The target is the bacterial phosphoribosylformylglycinamidine synthase subunit PurS.

Target sequence: MYRAKIHVTLKKSVMDPQGATIRTALESMGYNGIHNVRMGKYLELDIDRPERKDAEKEVDEMCDRLLSNPVIEKYTYELEALK

Starting nanobody (VHH), numbered sequentially along the chain: QVQLVESGGGLVQAGDSLRLSCAASGRTSFLTAMAWFRQAPGKEREFVAAIILSTGTTYYADSVRGRFTISKDNAKNTVNLRMNSLKSEDTAIYYCAALTGFNFDYIPDPGAYRYWGQGTQVTVSS

Modelled complex:
Amino acid sequence: MYRAKIHVTLKKSVMDPQGATIRTALESMGYNGIHNVRMGKYLELDIDRPERKDAEKEVDEMCDRLLSNPVIEKYTYELEALK
Amino acid sequence: QVQLVESGGGLVQAGDSLRLSCAASGRTSFLTAMAWFRQAPGKEREFVAAIILSTGTTYYADSVRGRFTISKDNAKNTVNLRMNSLKSEDTAIYYCAALTGFNFDYIPDPGAYRYWGQGTQVTVSS
């Protein structure tokens, strides 16, 4: 069994309205010099596969097909073997 | 992998109603939202309406709010756009689009949509 640790973030070219809102709120609270706030998503899932390469293939498919919008987002993942 | 096919376009008079349908086929279980966009000659594609497939949450452009209704038919993998009180300004090619993932902050942005239909012409004469 493997634990997939998945990060889904916006591509650099995509404007992040939520990040912009957070930056403005931080400045209004008195935190100065804040730039380029970016929001992302973190997902964990456990996949029951005996071989790492099979787990990697399926996690990559899940990320590309469902867990991200590849037009505006990019993803990275790491697999951790579980006992 | 995903094919979107629009239907129901045509020539109508101002004030009339028209219903567009979008049938999705292929690996549709990964789609998370579907939308309608329109493009008049010489203009950019304009957001019309969208629906989040899991929740039924709907979004409308201000220009169509109260006149158009988006709905889904889960049994047929279709999304419909009922257009009431049509105006000449509604004349355009109407495109069905779909996206994946769970980032819904870009629903009105055509650049966020992974799949597109070929479009159906709606012409509203006065």

Nothing here is measured experimentally: all structures and binding effects are computational predictions.

## Mutant 1: Ala112→Gln

From what the model says, Ala112→Gln likely diminishes binding. Ala112 sits in the binder's CDR3, where its backbone hydrogen-bonds to target Asn69 and its methyl group rests against target Ile72. With glutamine, the complex has no reliable pose. A residue whose backbone lies this close to the target may have little room for a longer side chain. The starting sequence remains the working design.

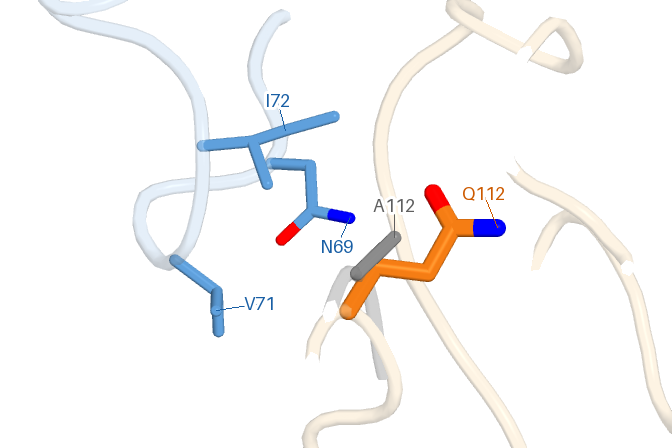
Ala112→Gln near target Asn69, Val71 and Ile72, with the old side chain in gray, the new one in orange and target residues in blue. Throughout, dashed lines are the polar contacts of just the one model drawn; only those that persist from model to model count as bonds in the text.

## Mutant 2: Tyr106→Lys

The Tyr106→Lys variant is predicted to bind less strongly. In CDR3, Tyr106 lays its ring against a hydrophobic patch made of target Leu10, Val14, Pro17 and Ile72, and hydrogen-bonds to the backbone of target Met15. The lysine mutant cannot be placed with confidence. Trading a broad ring for a flexible, charged chain is presumably a poor fit for such a greasy surface, and tyrosine stays.

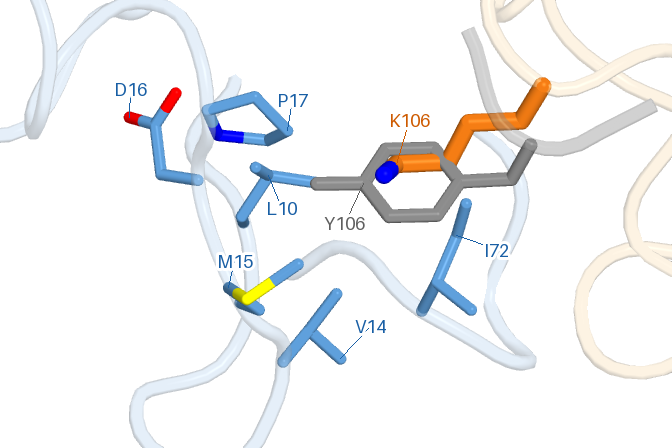
Tyr106→Lys with target Leu10, Val14, Met15, Pro17 and Ile72.

## Mutant 3: Ala112→Asn + Arg114→Lys

Against the target, Ala112→Asn + Arg114→Lys makes for a worse predicted binder. Arg114, late in CDR3, forms a salt bridge with target Asp64, hydrogen-bonds to that residue's backbone and leans on target Pro70 and Val71. Lysine keeps the charge but lacks arginine's flat, hydrogen-bonding head, while asparagine again adds bulk at 112. No dependable pose emerges, and either mutation could be responsible. Both are dropped.

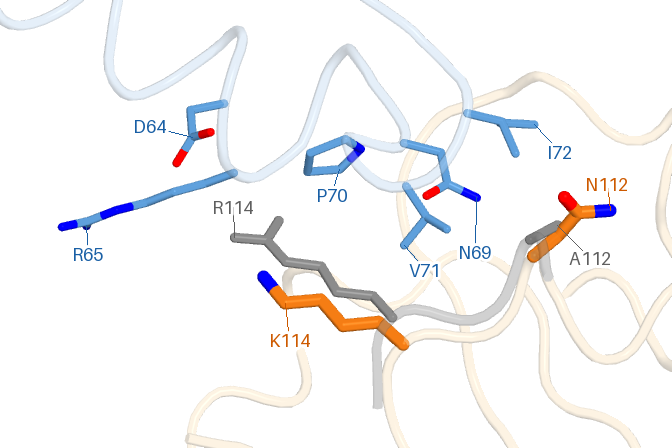
Ala112→Asn + Arg114→Lys beside target Asp64, Asn69, Pro70, Val71 and Ile72.

## Mutant 4: Gly101→Leu + Ala112→Met

The Gly101→Leu + Ala112→Met change is predicted to hurt binding badly. Gly101 of CDR3 makes backbone-to-backbone hydrogen bonds with target Leu66 and Ser68, so both mutations put large side chains where the binder's main chain meets the target. The model finds no convincing arrangement for the pair. Crowding is a reasonable guess, though the two effects cannot be separated. Neither mutation is kept.

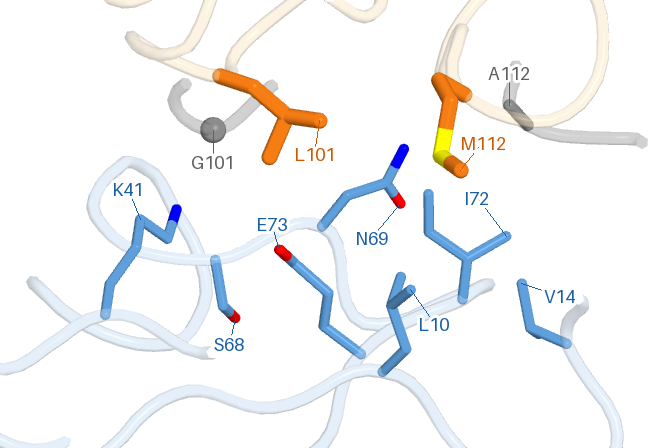
Gly101→Leu + Ala112→Met among target residues including Ser68, Asn69, Ile72 and Glu73.

## Mutant 5: Gly111→Ala

Gly111→Ala leaves predicted affinity about level with the working design. This CDR3 position only grazes target Val71 and Ile72, whether it holds glycine or alanine. The added methyl seems to find neither an obstacle nor anything useful to touch, so the working design keeps glycine.

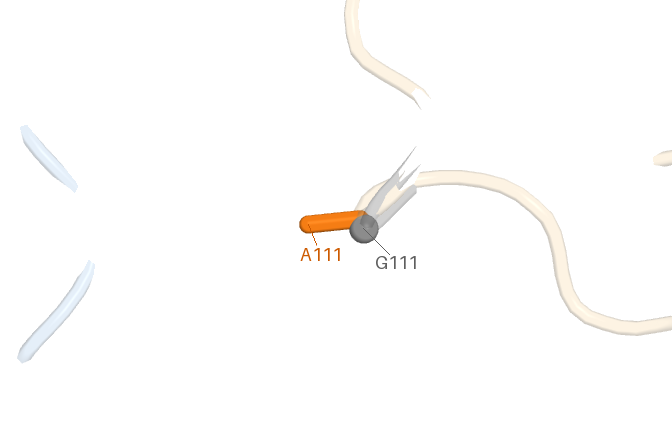
Gly111→Ala, with no target residue close enough to be drawn.

## Mutant 6: Gly101→Ile

The modelled grip of the Gly101→Ile variant loosens sharply. Where glycine bonds to the backbone of target Leu66 and Ser68, isoleucine leaves the complex without a trustworthy pose. This time position 101 changes alone, so it is enough to cause a large loss. Glycine probably allows a close approach, or a backbone shape, that a branched side chain cannot, and it is retained.

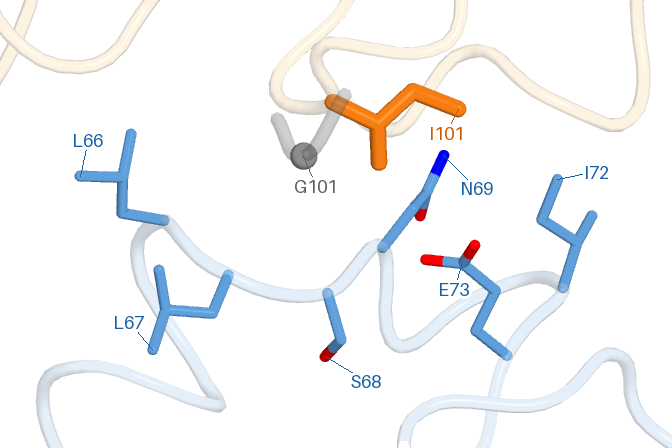
Gly101→Ile with target Leu66, Leu67, Ser68 and Asn69.

## Mutant 7: Asp105→Asn

From what the model says, Asp105→Asn likely enhances binding. Asp105 in CDR3 makes only slight contact with Gln18, on a target helix, whereas asparagine forms a hydrogen bond with it. The swap keeps nearly the same shape but replaces a charged carboxylate with a neutral amide that can donate as well as accept hydrogen bonds, which plausibly suits a glutamine partner. Asn105 joins the working design.

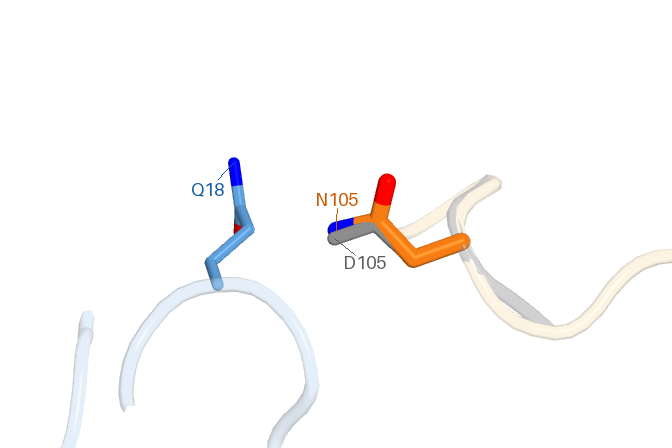
Asp105→Asn next to target Gln18.

## Mutant 8: Tyr113→Asn

The Tyr113→Asn variant is expected to bind about as strongly as the working design. Although it lies between Ala112 and Arg114 in the binder's CDR3, Tyr113 just brushes target Val71, and asparagine does the same. The ring apparently contributes little directly to the interface. With nothing gained, tyrosine stays.

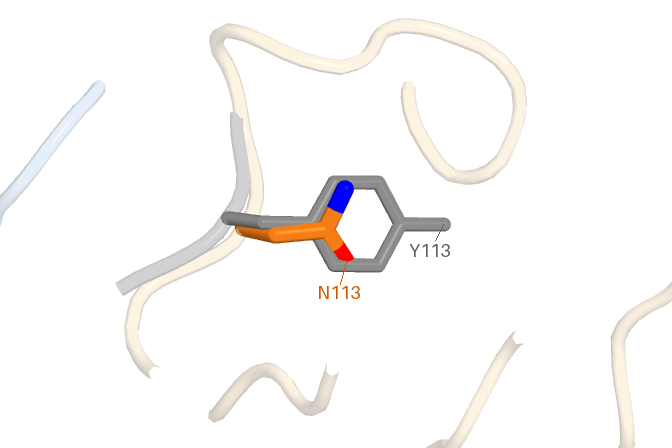
Tyr113→Asn, with no target residue near enough to show.

## Mutant 9: Phe30→Gly

Against the target, Phe30→Gly is expected to make a better binder. Phe30 in CDR1 packs against target Arg65, while glycine has only a faint touch on that residue and target Leu66. Since packing is lost, the contacts do not explain the gain. Perhaps removing the ring lets CDR1 settle more comfortably beside the target helix. Gly30 is carried forward along with Asn105.

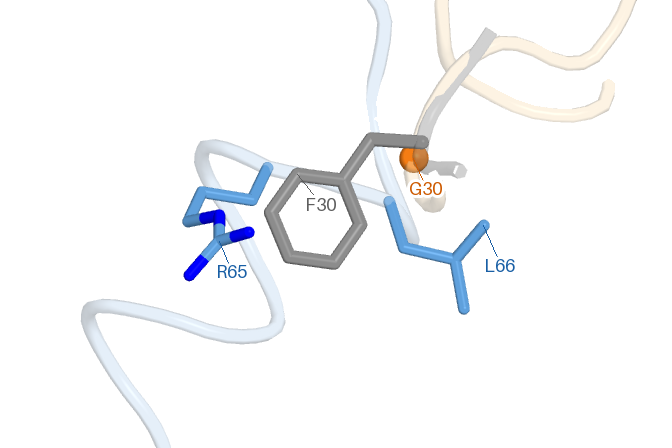
Phe30→Gly beside target Arg65 and Leu66.

## Mutant 10: Asn103→Ile

The Asn103→Ile change hurts predicted binding severely. Asn103 in CDR3 hydrogen-bonds to Glu73, on a target strand. Isoleucine instead packs against target Asn69, Ile72 and Glu73. Elsewhere, binder Thr100 gains a backbone hydrogen bond to target Asn69, and binder Asn105 loses its bond to target Gln18.

These changes suggest that the loop shifts, and a nonpolar group pressed against a carboxylate may be costly too. The added contacts bring no net benefit, and asparagine is kept.

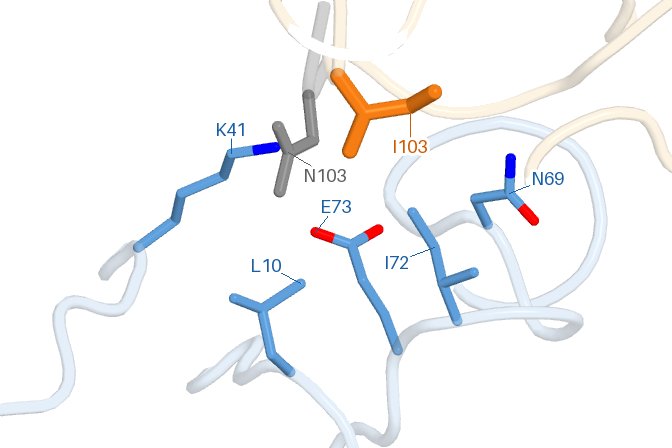
Asn103→Ile with target Asn69, Ile72 and Glu73.

## Mutant 11: Arg27→Lys

With Arg27→Lys, computed affinity is essentially retained. In the working design, Arg27 of CDR1 lies against target Arg65, bringing like charges together. Lysine preserves both the packing and the positive charge, so any repulsion presumably persists. The working design does not change.

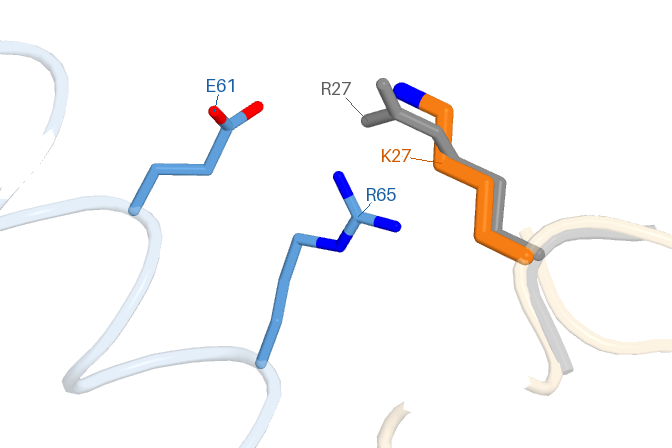
Arg27→Lys near target Glu61 and Arg65.

## Mutant 12: Phe102→Ile + Tyr106→Leu

The predicted hold of the Phe102→Ile + Tyr106→Leu variant is far looser. Phe102 in CDR3 rests on the target's helical Leu66 and Leu67, while Tyr106 covers the patch around target Val14 and Pro17. Both replacements are hydrophobic, yet no credible pose results. Smaller, branched side chains may fail to cover what the flat rings do, although the loss cannot be assigned to either site. The pair is discarded.

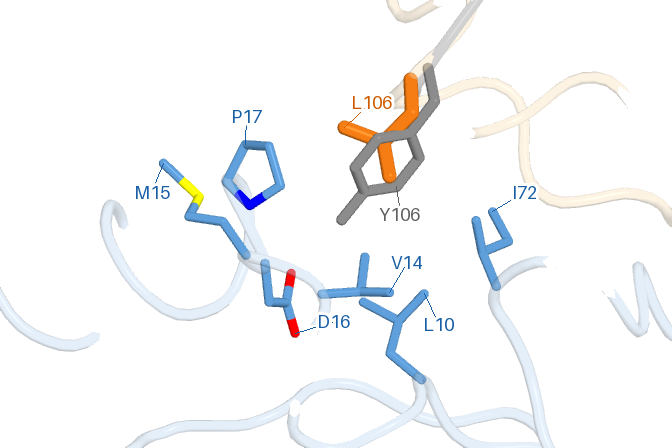
The Tyr106→Leu mutation with target Leu10, Val14, Pro17 and Ile72.

## Mutant 13: Tyr113→Thr

From what the model says, Tyr113→Thr likely diminishes binding a great deal. Tyrosine has only its marginal contact with target Val71 to lose, yet the threonine mutant has no well-defined pose. Asparagine is tolerated here, so neither that contact nor the missing ring explains the result. Threonine branches right next to the backbone and might disturb the loop that presents binder Ala112 and Arg114. Tyr113 remains.

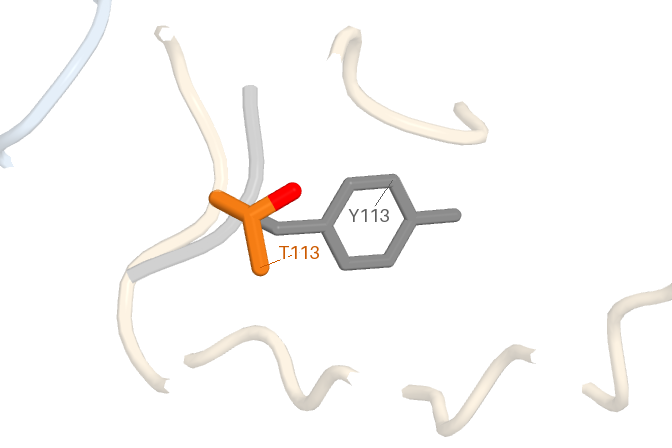
Tyr113→Thr laid onto the earlier design's pose, with no target residue close enough to be drawn.

## Mutant 14: Phe102→Met

The Phe102→Met variant is predicted to bind much less strongly. Phenylalanine's packing against target Leu66 and Leu67 gives way to glancing contact with target Lys41 and Leu66. Methionine is hydrophobic and fairly large, so greasiness alone seems insufficient here. The rigid, flat ring probably fills the site in a way a flexible chain does not, and it stays in the working design.

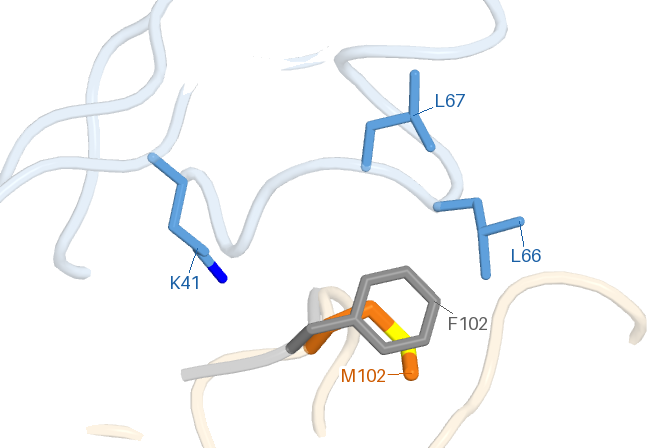
Phe102→Met with target Lys41, Leu66 and Leu67.

## Mutant 15: Phe102→Pro

Against the target, Phe102→Pro makes for a far worse binder in the prediction. The ring that packs against target Leu66 and Leu67 is gone, and the model cannot settle on a pose. Proline also removes a backbone NH and constrains the chain immediately after binder Gly101, which could compound the loss of packing. The mutation is not kept.

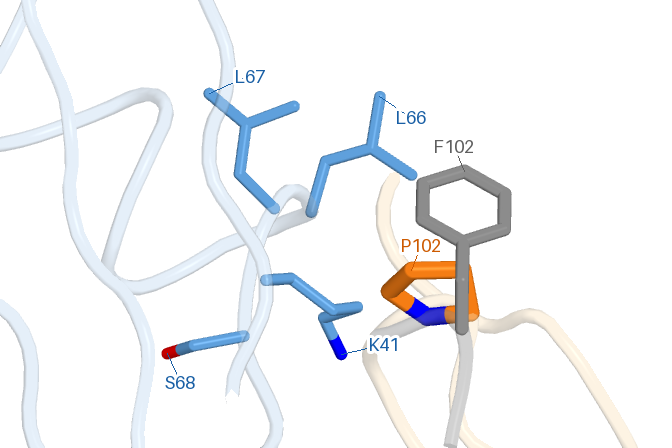
Phe102→Pro near target Lys41, Leu66, Leu67 and Ser68.

## Mutant 16: Thr100→Ile + Gly101→Glu

The Thr100→Ile + Gly101→Glu change is expected to hurt binding heavily. Thr100 in CDR3 packs against target Arg65 and hydrogen-bonds to the backbone of target Ser68, next to Gly101's own backbone bonds. Isoleucine has no hydroxyl to offer, and glutamate brings bulk and charge to 101. The mutant's placement is unreliable. Since enlarging Gly101 alone can cause a loss this large, the result says little about Thr100. Both original residues stay.

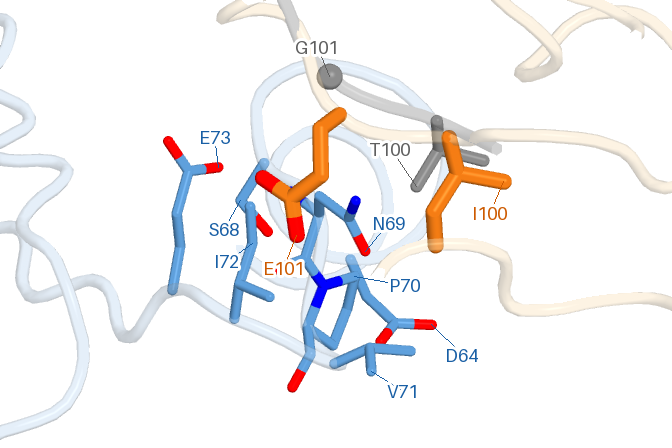
Thr100→Ile + Gly101→Glu laid onto the earlier design's pose, with target residues including Asp64, Ser68, Asn69 and Glu73.

## Mutant 17: Gly30→Arg + Thr32→Asn

For Gly30→Arg + Thr32→Asn, predicted affinity falls far below the working design's. Both CDR1 positions make only light contact beforehand, Gly30 with target Arg65 and Leu66, and Thr32 with target Leu66. Afterward there is no secure pose to inspect. Arginine restores bulk at 30 and adds a positive charge near target Arg65, a plausible problem, but Asn32 may contribute as well. Neither is adopted.

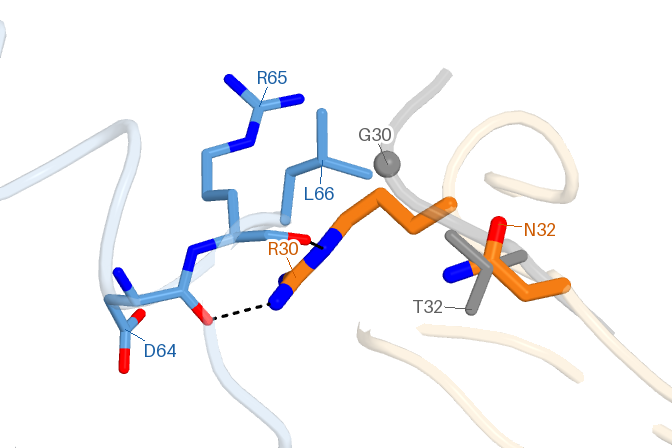
Gly30→Arg + Thr32→Asn beside target Asp64, Arg65 and Leu66.

## Mutant 18: Arg27→Lys + Gly111→Ser

The computed grip of the Arg27→Lys + Gly111→Ser variant neither tightens nor loosens appreciably. Lys27 no longer packs against target Arg65 here, though its charge stays close by. Ser111 skims target Val71 and Ile72 just as glycine does. This agrees with the earlier single mutants, which suggest both positions accept modest changes. The working design stays as it is.

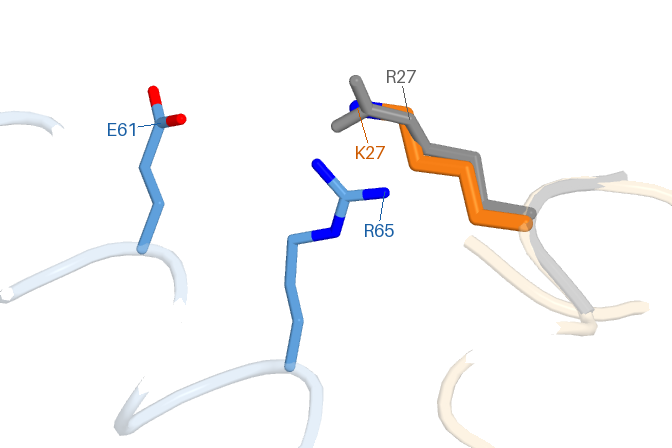
The Arg27→Lys mutation with target Glu61 and Arg65.

## Mutant 19: Leu99→Ile + Tyr106→Phe

From what the model says, Leu99→Ile + Tyr106→Phe likely enhances binding. Position 99 in CDR3 has only slight contact with target Asn69 before and after. Phe106 keeps the packing on target Leu10, Val14, Pro17 and Ile72 but gives up the hydrogen bond to the backbone of target Met15. Binder Asn103 also loses its bond to target Glu73.

Neither bond is therefore indispensable in this prediction, but the contacts do not account for the gain. A purely nonpolar ring may suit the patch, or Ile99 may shape the loop better. Without single mutants, neither can take the credit, and both are carried forward.

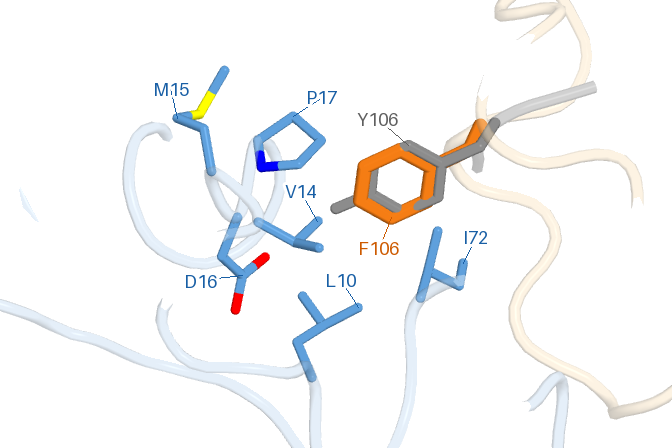
The Tyr106→Phe mutation with target Leu10, Val14, Met15, Pro17 and Ile72.

## The final design

The best design overall carries Phe30→Gly + Leu99→Ile + Asp105→Asn + Tyr106→Phe. It is predicted to bind far better than the starting nanobody, with moderate confidence in the modelled interface.

Final sequence: QVQLVESGGGLVQAGDSLRLSCAASGRTSGLTAMAWFRQAPGKEREFVAAIILSTGTTYYADSVRGRFTISKDNAKNTVNLRMNSLKSEDTAIYYCAAITGFNFNFIPDPGAYRYWGQGTQVTVSS

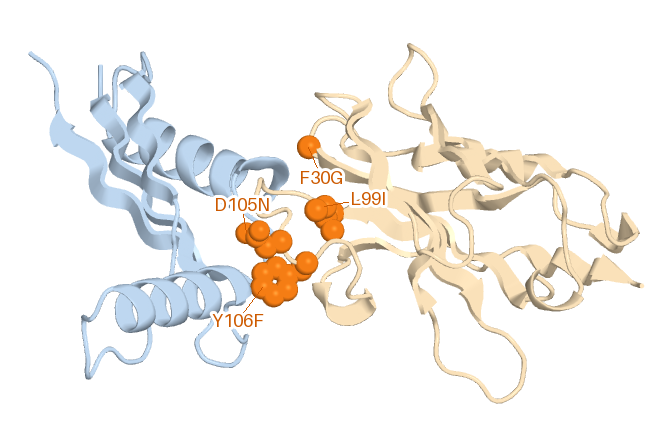
The whole final complex, with the target in pale blue, the binder in pale orange and side chains that differ from the start as orange spheres.

## What this target wants from a binder

The predictions favor an interface carried by CDR3, with aromatic rings at binder positions 102 and 106. In the final model, Phe102 packs against target Lys41, Leu66 and Leu67 and makes a backbone hydrogen bond to Lys41. Phe106 covers target Leu10, Val14, Pro17 and Ile72, where the ring appears to matter more than tyrosine's hydroxyl.

Where the binder's backbone meets the target's Leu66 to Asn69 stretch, the favored residues are small: Gly101 and Ala112. Among polar contacts, a neutral amide at 105 suits target Gln18. Thr100, bonded to the backbone of target Ser68, and Arg114, paired with target Asp64, are sensible to keep, although neither is tested alone. Asparagine is preferred over isoleucine at 103, even though its bond to target Glu73 is absent from the final model.

At the edges, glycine is favored at 30 and Ile99 accompanies the last gain, while lysine at 27 and alanine or serine at 111 make little difference. The predictions argue against enlarging 101 or 112, removing either aromatic ring, putting threonine at 113 and, less certainly, placing a bulky positive residue at 30 beside target Arg65.